# Minibinder design against an actinomycete DUF3800 protein

Target, a DUF3800 domain-containing protein from Actinomycetes (possibly a single domain of it): MTPLSWDPTPGAHIYVDESTAGDYLLMGAVVASADAPQMRSVMRGLLLPGSRSLHMRKEQKRAATILSTVVGLGPKVAIFRVSRTTPALDARRATVHALAELACQLRADRVVFDTIDSMSARDRAWVIEGVHLAGEPTPPFGYHHQRRHEEPLLWIPDAVGWAWARGGQHRRAVERICYLVDL

Starting minibinder, 92 residues: DDVDDDFRRFARIARRFFERLPAGDRWVLKRYVRRFRKAAAGDDDDETREKRRRILIFLIRIMLRALPRRHRRARRELRRLRRRLRRERRRR

Folding the sequences together gives this model.
């Protein structure tokens, strides 16, 4: 993470999402555990009546409000990028390695992935590979999969990934909390 | 140094089989060979040498998973390299 020097952040939680609209992106939103309850409450407040979770693809008309709220909460968001010319599975493996290495470097307590049942065993194996690359014999963090409606903090990497992928004013809106790493 | 020698031994084995490996494994191997070489170009301190050992152990794991079991001699050489690299880590 050469452009970003991230000090150990004991107690950090990392919320993970992917974007495949252009280049492959894996976002890791770093949240201090002490801030998580308040941040969840704020993110839930963005829901429209009848909605159980937030997806930027469905919320484009409210993008400015949602992104401003996310930036105001101030998570640091690592964005691991791989060229779209790389097969998606290989890109995910490499970005999950980098995410796991970051989690070890930060001394995170918890890493939370958005659940895709067909991928959960693969993601776990790749997290373990990344932990070994970081020099740890076992993950020093809890590893979780959660569905989007169960964990509002997963909406943060979704929003940032969407904004980054669209470019222009949306990317500019989130740039100051984002840290891009080309793989 | 010893890590560079071990890498050269790994690379000799890997080149023999590389084009027959699955595409995903080839891509992962290429990526982490590049990381190994970038680390070798930096400072030659204990931290950098340990990083290169970790990458090389990972590369060996990938090769062992990708190589069919019939390649017993190549697999034994890879396992021997891995054991040596792991021993060096514990002494530090």
């Amino acid at each position: 993470m050469t452009p970003l020097s991230w000090d150990p952040t004991p107690g950090a939680h990392i919320y993970v999402d992917e974007s495949t609209a252009g280049d492959y992106l894996l976002m890791g939103a770093v949240v201090a555990s002490a801030d998580a309850p308040q941040m969840r409450s704020v993110m839930r407040g963005l829901l429209l009546p009848g909605s159980r979770s937030l997806h930027m693809r469905k919320e484009q008309k409210r993008a400015a409000t949602i992104l401003s709220t996310v930036v105001g909460l101030g998570p640091k968001v690592a964005i691991f990028r791989v060229s779209r010319t790389t097969p998606a599975l290989d890109a995910r493996r490499a970005t999950v390695h980098a995410l796991a290495e970051l989690a070890c470097q930060l001394r995170a307590d918890r890493v939370v992935f958005d659940t895709i049942d067909s991928m959960s065993a693969r993601d776990r194996a790749w997290v373990i590979e990344g932990v070994h690359l970081a020099g740890e014999p076992t993950p020093p963090f809890g590893y979780h999969h959660q569905r989007r409606h169960e964990e509002p903090l997963l909406w943060i990497p979704d929003a940032v990934g969407w904004a980054w992928a669209r470019g222009g004013q949306h990317r500019r809106a989130v740039e100051r909390i984002c840290y891009l790493v080309d793989l | 140094d010893d890590v560079d020698d071990d890498f050269r031994r790994f690379a000799r084995i890997a080149r023999r089989f590389f084009e027959r490996l699955p595409a995903g494994d080839r891509w992962v191997l290429k990526r982490y060979v590049r990381r190994f070489r970038k680390a070798a170009a930096g400072d030659d301190d204990d931290e950098t040498r340990e990083k290169r050992r970790r990458i090389l152990i990972f590369l060996i794991r990938i090769m062992l998973r990708a190589l069919p079991r019939r390649h017993r001699r190549a697999r034994r050489e890879l396992r021997r390299l891995r054991r040596r690299l792991r021993r060096e880590r514990r002494r530090r």

The site is mostly helical, taking in target Asp90, Arg93, Ala94, His97, Glu101, Glu129, His132, Leu133 and Ala134. Val82 on a strand and Thr86, Gly135 and Leu183 in loops complete it. The starting binder meets it with helix 2 (Asp25, Trp27, Val28, Arg31, Tyr32, Arg35) and helix 3 (Arg54, Phe58, Arg61, Arg65).

Every structure and binding outcome here is a computer prediction, with nothing measured. Each variant is built on, and compared with, the best design so far, called the working design.

## 1. R54W + R61G

Relative to the working design, R54W + R61G makes the predicted interaction weaker. On helix 3, binder Arg54 hydrogen-bonds to the backbone of target Leu133 and rests against Ala134 and Gly135, while binder Arg61 hydrogen-bonds to His132. The variant has no reliable placement on the target. Glycine removes a side chain and tends to destabilize helices, and tryptophan may be too bulky, but their effects cannot be separated. Neither swap is kept.

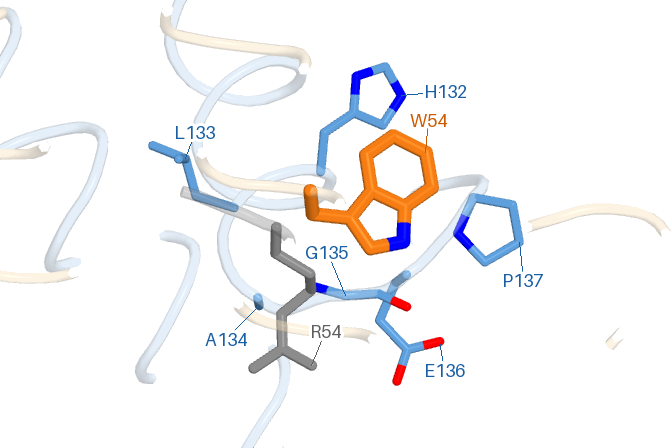
R54W near target His132 to Pro137, with the old side chain in gray, the new one in orange and target residues in blue. Only one of the repeated predictions is pictured each time, with dashes for its possible hydrogen bonds; the text goes by what most predictions agree on, which may be fewer bonds.

## 2. R31K + R54E + F58H

Swapping in R31K + R54E + F58H is expected to leave a weaker binder. Binder Arg31 lies against target Leu183, and binder Phe58 against His97, Glu129 and Leu133. The new binding geometry is uncertain. Histidine offers a smaller, more polar ring, and glutamate at 54 reverses the charge in the neighborhood of target Glu129. Either could contribute, as could the lysine, and all three are dropped.

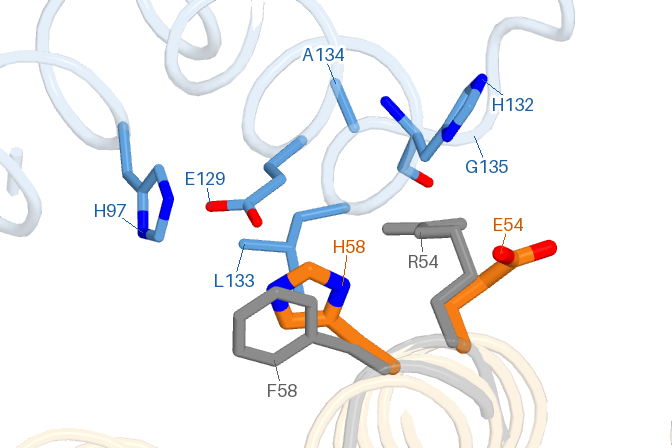
F58H and R54E laid onto the earlier design's pose, with target His97, Glu129 and His132 to Gly135.

## 3. R31L + R91A

As for R31L + R91A, the design is predicted to bind about as well as before. Binder Leu31 only grazes target Ala94 and Leu183, where arginine packed against Leu183. Loop position 91 has no lasting target contact in either form. The salt bridge from binder Asp25 to target Arg93 and the hydrogen bond from binder Arg61 to His132 also disappear, which suggests that neither is essential. The working design stays unchanged.

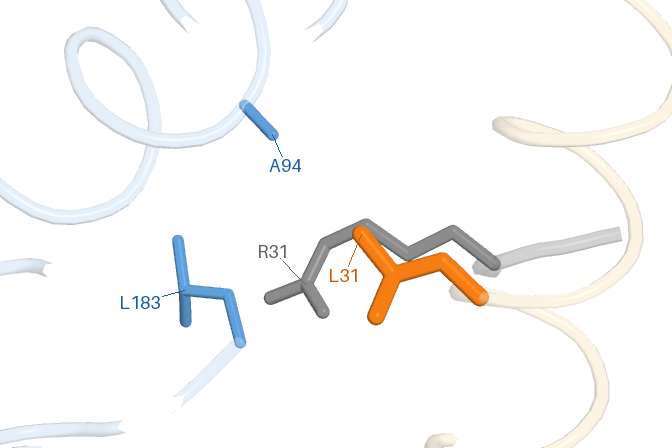
R31L beside target Ala94 and Leu183.

## 4. R31L + R61Y + E88L

The computed outcome of R31L + R61Y + E88L is improved engagement of the target. Binder position 61 trades its hydrogen bond to target His132 for one to Glu129, and the tyrosine also packs against that glutamate. Leu31 again makes only light contact, the Asp25 salt bridge is again lost, and position 88 on helix 4 stays off the interface.

Since R31L brought no gain in variant 3, Tyr61 is the likeliest contributor, offering both a hydrogen-bond donor and a flat packing surface, though it is not tested alone. All three swaps enter the working design.

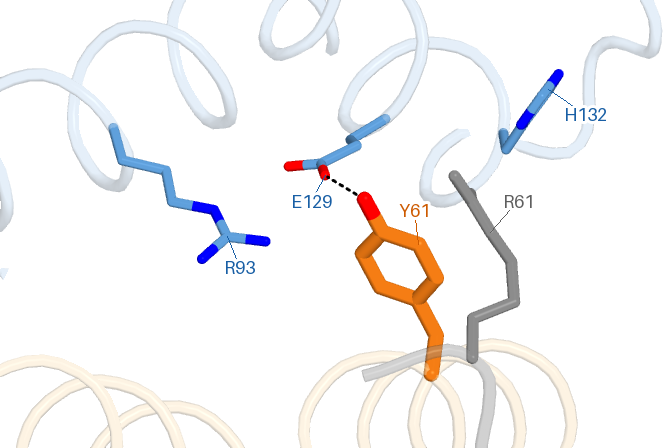
R61Y with target Arg93, Glu129 and His132.

## 5. V28I

V28I makes the modelled interaction stronger than that of the working design. Binder Val28, which met target Arg93 at the start, by now has no steady contact. Isoleucine adds one carbon and brushes Arg93, Ala94 and His97. It plausibly fills a little space against the target helix while keeping the position hydrophobic. The swap is carried forward.

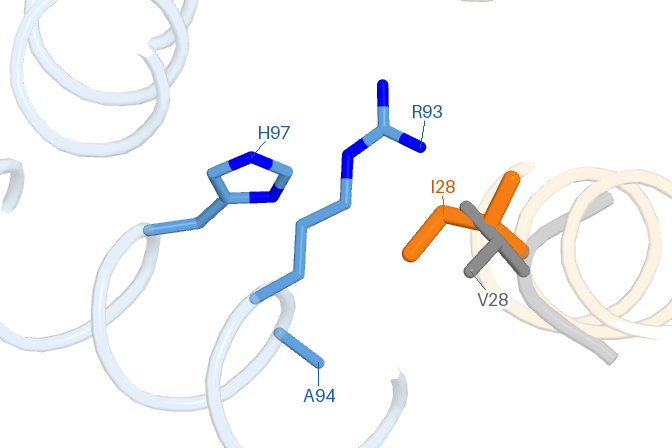
V28I facing target Arg93, Ala94 and His97.

## 6. R34H + F58P

Swapping in R34H + F58P is predicted to leave a much weaker binder. Binder Arg34 only skims target Leu183, whereas Phe58 spans His97, Glu129 and Leu133. No dependable complex emerges for the variant. Proline is the stronger suspect, because it removes the aromatic ring and lacks the backbone NH that helix 3 needs. Both swaps are discarded.

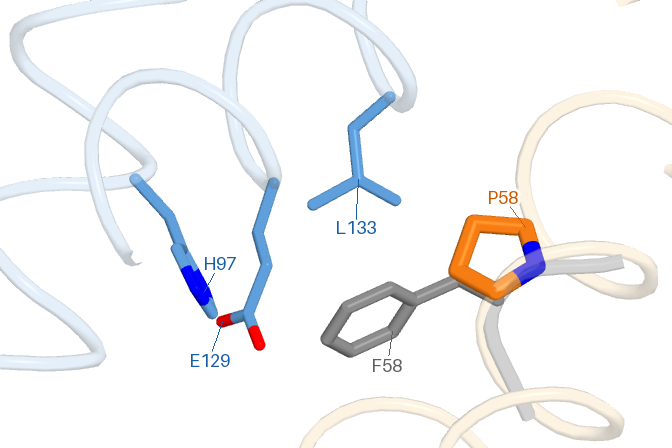
F58P superimposed on the earlier design's pose, with target His97, Glu129 and Leu133.

## 7. Y32F

With Y32F, the design ends up binding far worse in the prediction. Binder Tyr32 hydrogen-bonds to target His97 and packs against Leu133. Phenylalanine lacks only the hydroxyl, yet the binder no longer settles into a clear position. This single swap points to the His97 hydrogen bond as an anchor that a ring alone cannot replace. Tyr32 stays.

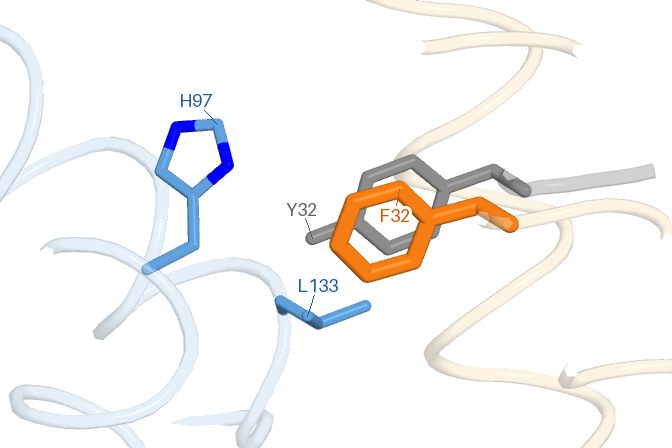
Y32F next to target His97 and Leu133.

## 8. D4N + E50D

The predicted outcome of D4N + E50D is an improvement in binding. Neither binder position, 4 on helix 1 or 50 on helix 3, holds a target contact before or after. One swap removes a negative charge and the other shortens an acidic side chain, but the contacts do not explain the gain. Both join the working design.

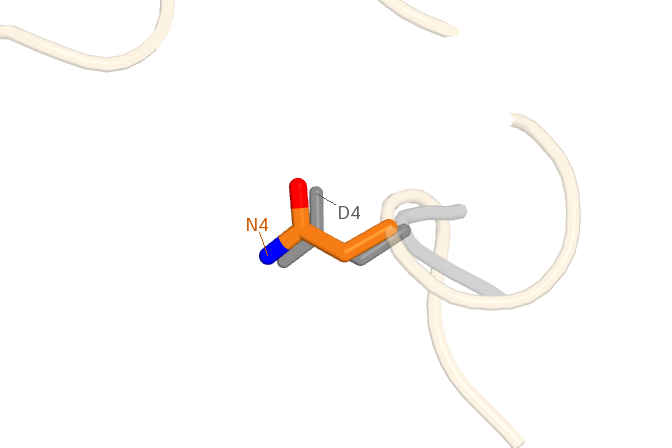
D4N, with no target residue close enough to be drawn.

## 9. F58Y + I62Q

Relative to the working design, F58Y + I62Q makes the computed interaction much weaker. Binder Ile62 lightly touches target Arg93, a helical turn from where Phe58 sits against His97, Glu129 and Leu133. The variant cannot be placed with any certainty. Both swaps put polar groups into a nonpolar patch of the binder, where they may be buried without partners, but the blame cannot be divided. Neither is retained.

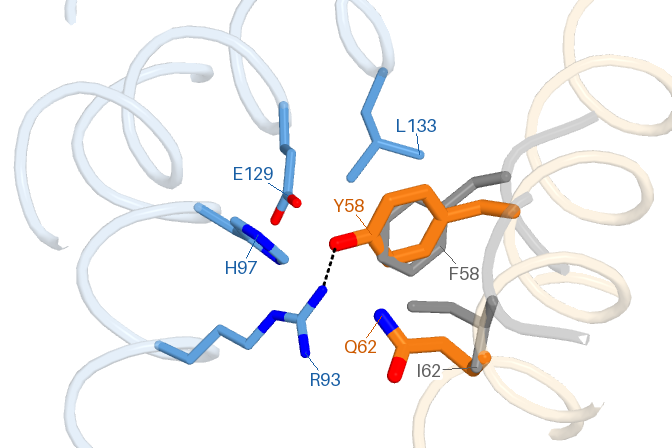
F58Y and I62Q with target Arg93, His97, Glu129 and Leu133.

## 10. W27F

Swapping in W27F is expected to leave a weaker binder of the target. Binder Phe27 reaches the same residues as tryptophan does: target Val82, Thr86, Asp90 and Ala94. Binder Leu31 even packs more closely on Leu183. The contact partners therefore do not explain the loss, though the smaller ring probably covers this patch less fully. Trp27 remains.

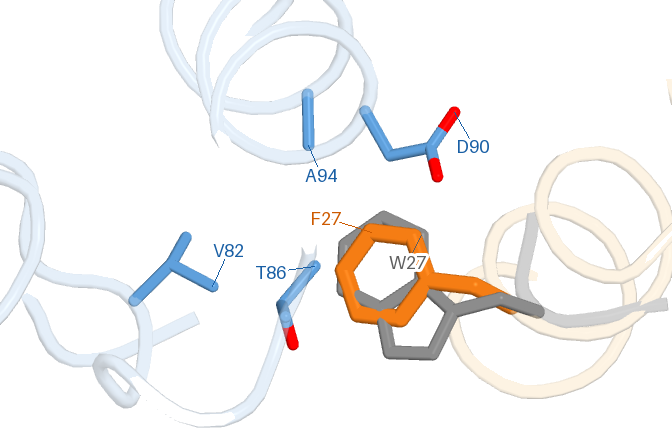
W27F against target Val82, Thr86, Asp90 and Ala94.

## 11. L31N + R89H

As for L31N + R89H, predicted binding ends up far worse. Binder Asn31 loses leucine's light contact with target Ala94 and keeps only a faint one with Leu183. In the binder's loop, His89 gives up arginine's glancing contact with Gly135. Binder Arg65 also comes close to target Arg93, pairing two positive charges. A short polar amide may suit the nonpolar Ala94 and Leu183 poorly, but these modest changes do not clearly account for so large a loss. The pair is dropped.

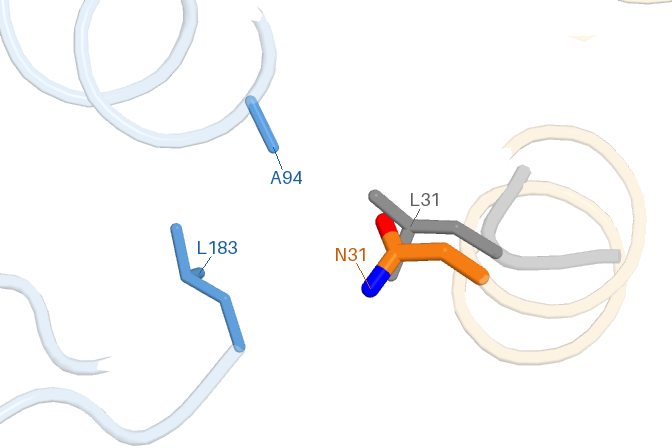
L31N near target Ala94 and Leu183.

## 12. L31M + R35K

The modelled outcome of L31M + R35K is a large loss in engagement. Binder Met31 packs against target Ala94 but leaves Leu183. Binder Arg35 forms a salt bridge with Glu101, which lysine scarcely reaches. Lysine keeps the charge but lacks arginine's length and its forked hydrogen-bonding group. The lost bridge is a likely cause, although methionine may share the blame. The working design keeps Leu31 and Arg35.

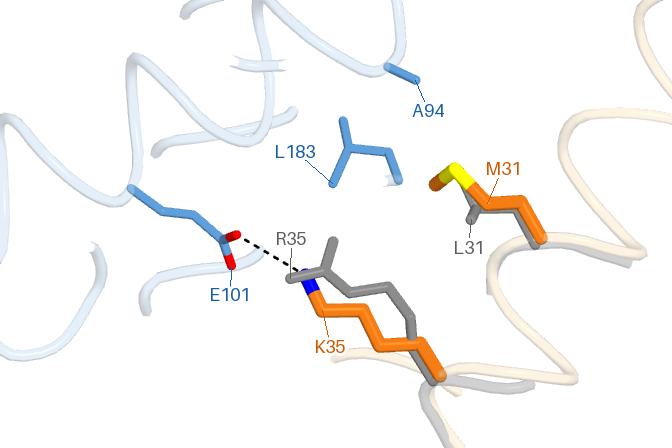
R35K and L31M with target Ala94, Glu101 and Leu183.

## 13. Y32M + R54F

Y32M + R54F makes the predicted interaction much weaker than the working design's. Methionine cannot reproduce binder Tyr32's hydrogen bond to target His97, nor can phenylalanine reproduce Arg54's bond to the Leu133 backbone. The resulting pose is unresolved. Variant 7 suggests that losing Tyr32 could be enough by itself, so little can be concluded about Phe54. Both swaps are set aside.

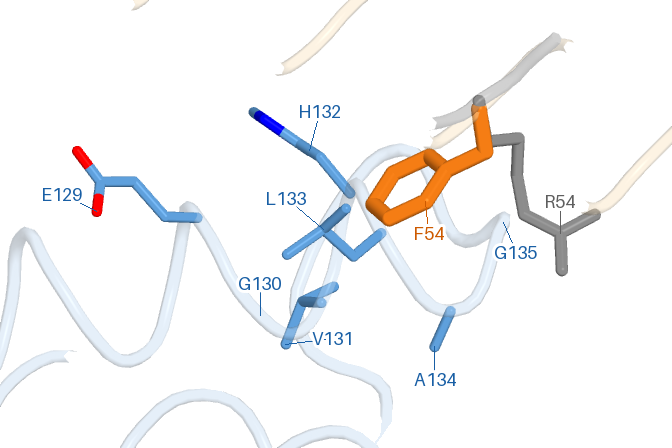
R54F laid onto the earlier design's pose, beside target Glu129 to Gly135.

## 14. R54Y + I55V

Swapping in R54Y + I55V is predicted to leave a stronger binder. Binder Tyr54 gives up the backbone hydrogen bond and packs across target Leu133, Ala134 and Gly135. Binder Val55, like isoleucine before it, just touches Leu133. A flat ring may fit well where the target helix ends in small residues, although the valine could also contribute. The earlier aromatics at 54 came with other disruptive swaps, so they do not contradict this reading. Both swaps are carried forward.

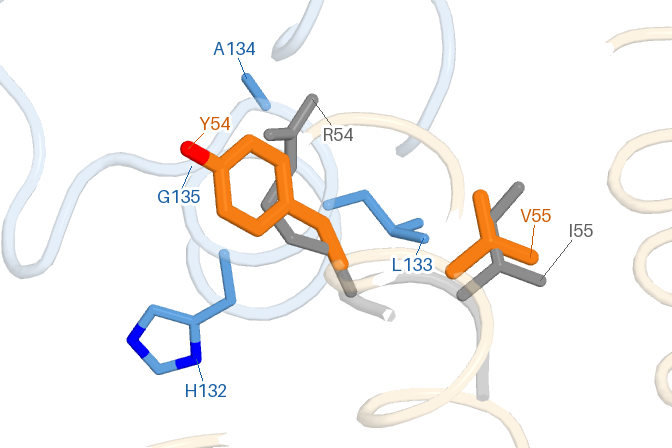
R54Y and I55V with target His132, Leu133, Ala134 and Gly135.

## 15. A14F

With A14F, the design is expected to bind about as well as before. Binder position 14 is on helix 1, and neither alanine nor the much larger phenylalanine makes a steady target contact, which fits the neutral result. The swap is not adopted.

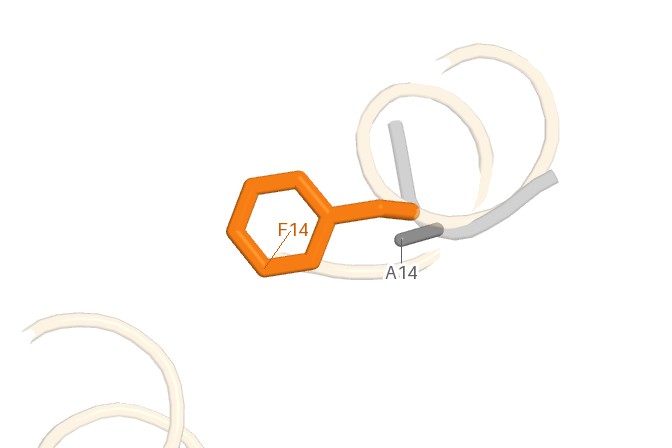
A14F, with no target residue near enough to show.

## The final design

The best design is variant 14, carrying D4N + V28I + R31L + E50D + R54Y + I55V + R61Y + E88L. It is predicted to bind far better than the starting design, with a well-defined interface.

Final sequence: DDVNDDFRRFARIARRFFERLPAGDRWILKLYVRRFRKAAAGDDDDETRDKRRYVLIFLIYIMLRALPRRHRRARRELRRLRRRLRRLRRRR

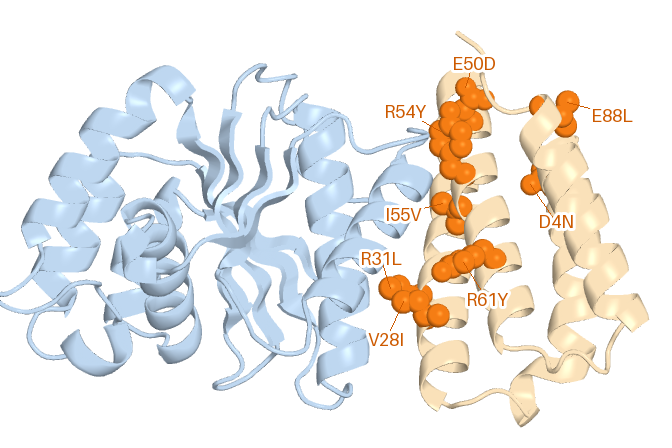
The whole final complex, with the target in pale blue, the binder in pale orange and side chains that differ from the start as orange spheres.

## What this target wants

On binder helix 2, the predictions favor a large ring at 27, with tryptophan covering target Val82, Thr86, Asp90 and Ala94, and a tyrosine at 32 whose hydroxyl can reach His97. Isoleucine is preferred to valine at 28. Each of these rests on a single swap. Arginine at 35, bridging to target Glu101, is supported less directly, and leucine is acceptable at 31.

On helix 3, they favor phenylalanine at 58 against target His97, Glu129 and Leu133, flanked by tyrosines at 54 (over Leu133 to Gly135) and 61 (bonded to Glu129). This evidence comes from combined swaps. Binder Arg65, which began in a salt bridge with Glu129, ends near the like-charged target Arg93, and no variant tests a replacement.

The predictions argue against removing the Tyr32 hydroxyl or shrinking Trp27. More tentatively, they disfavor lysine at 35, asparagine at 31, polar swaps at 58 and 62, and proline or glycine within helix 3.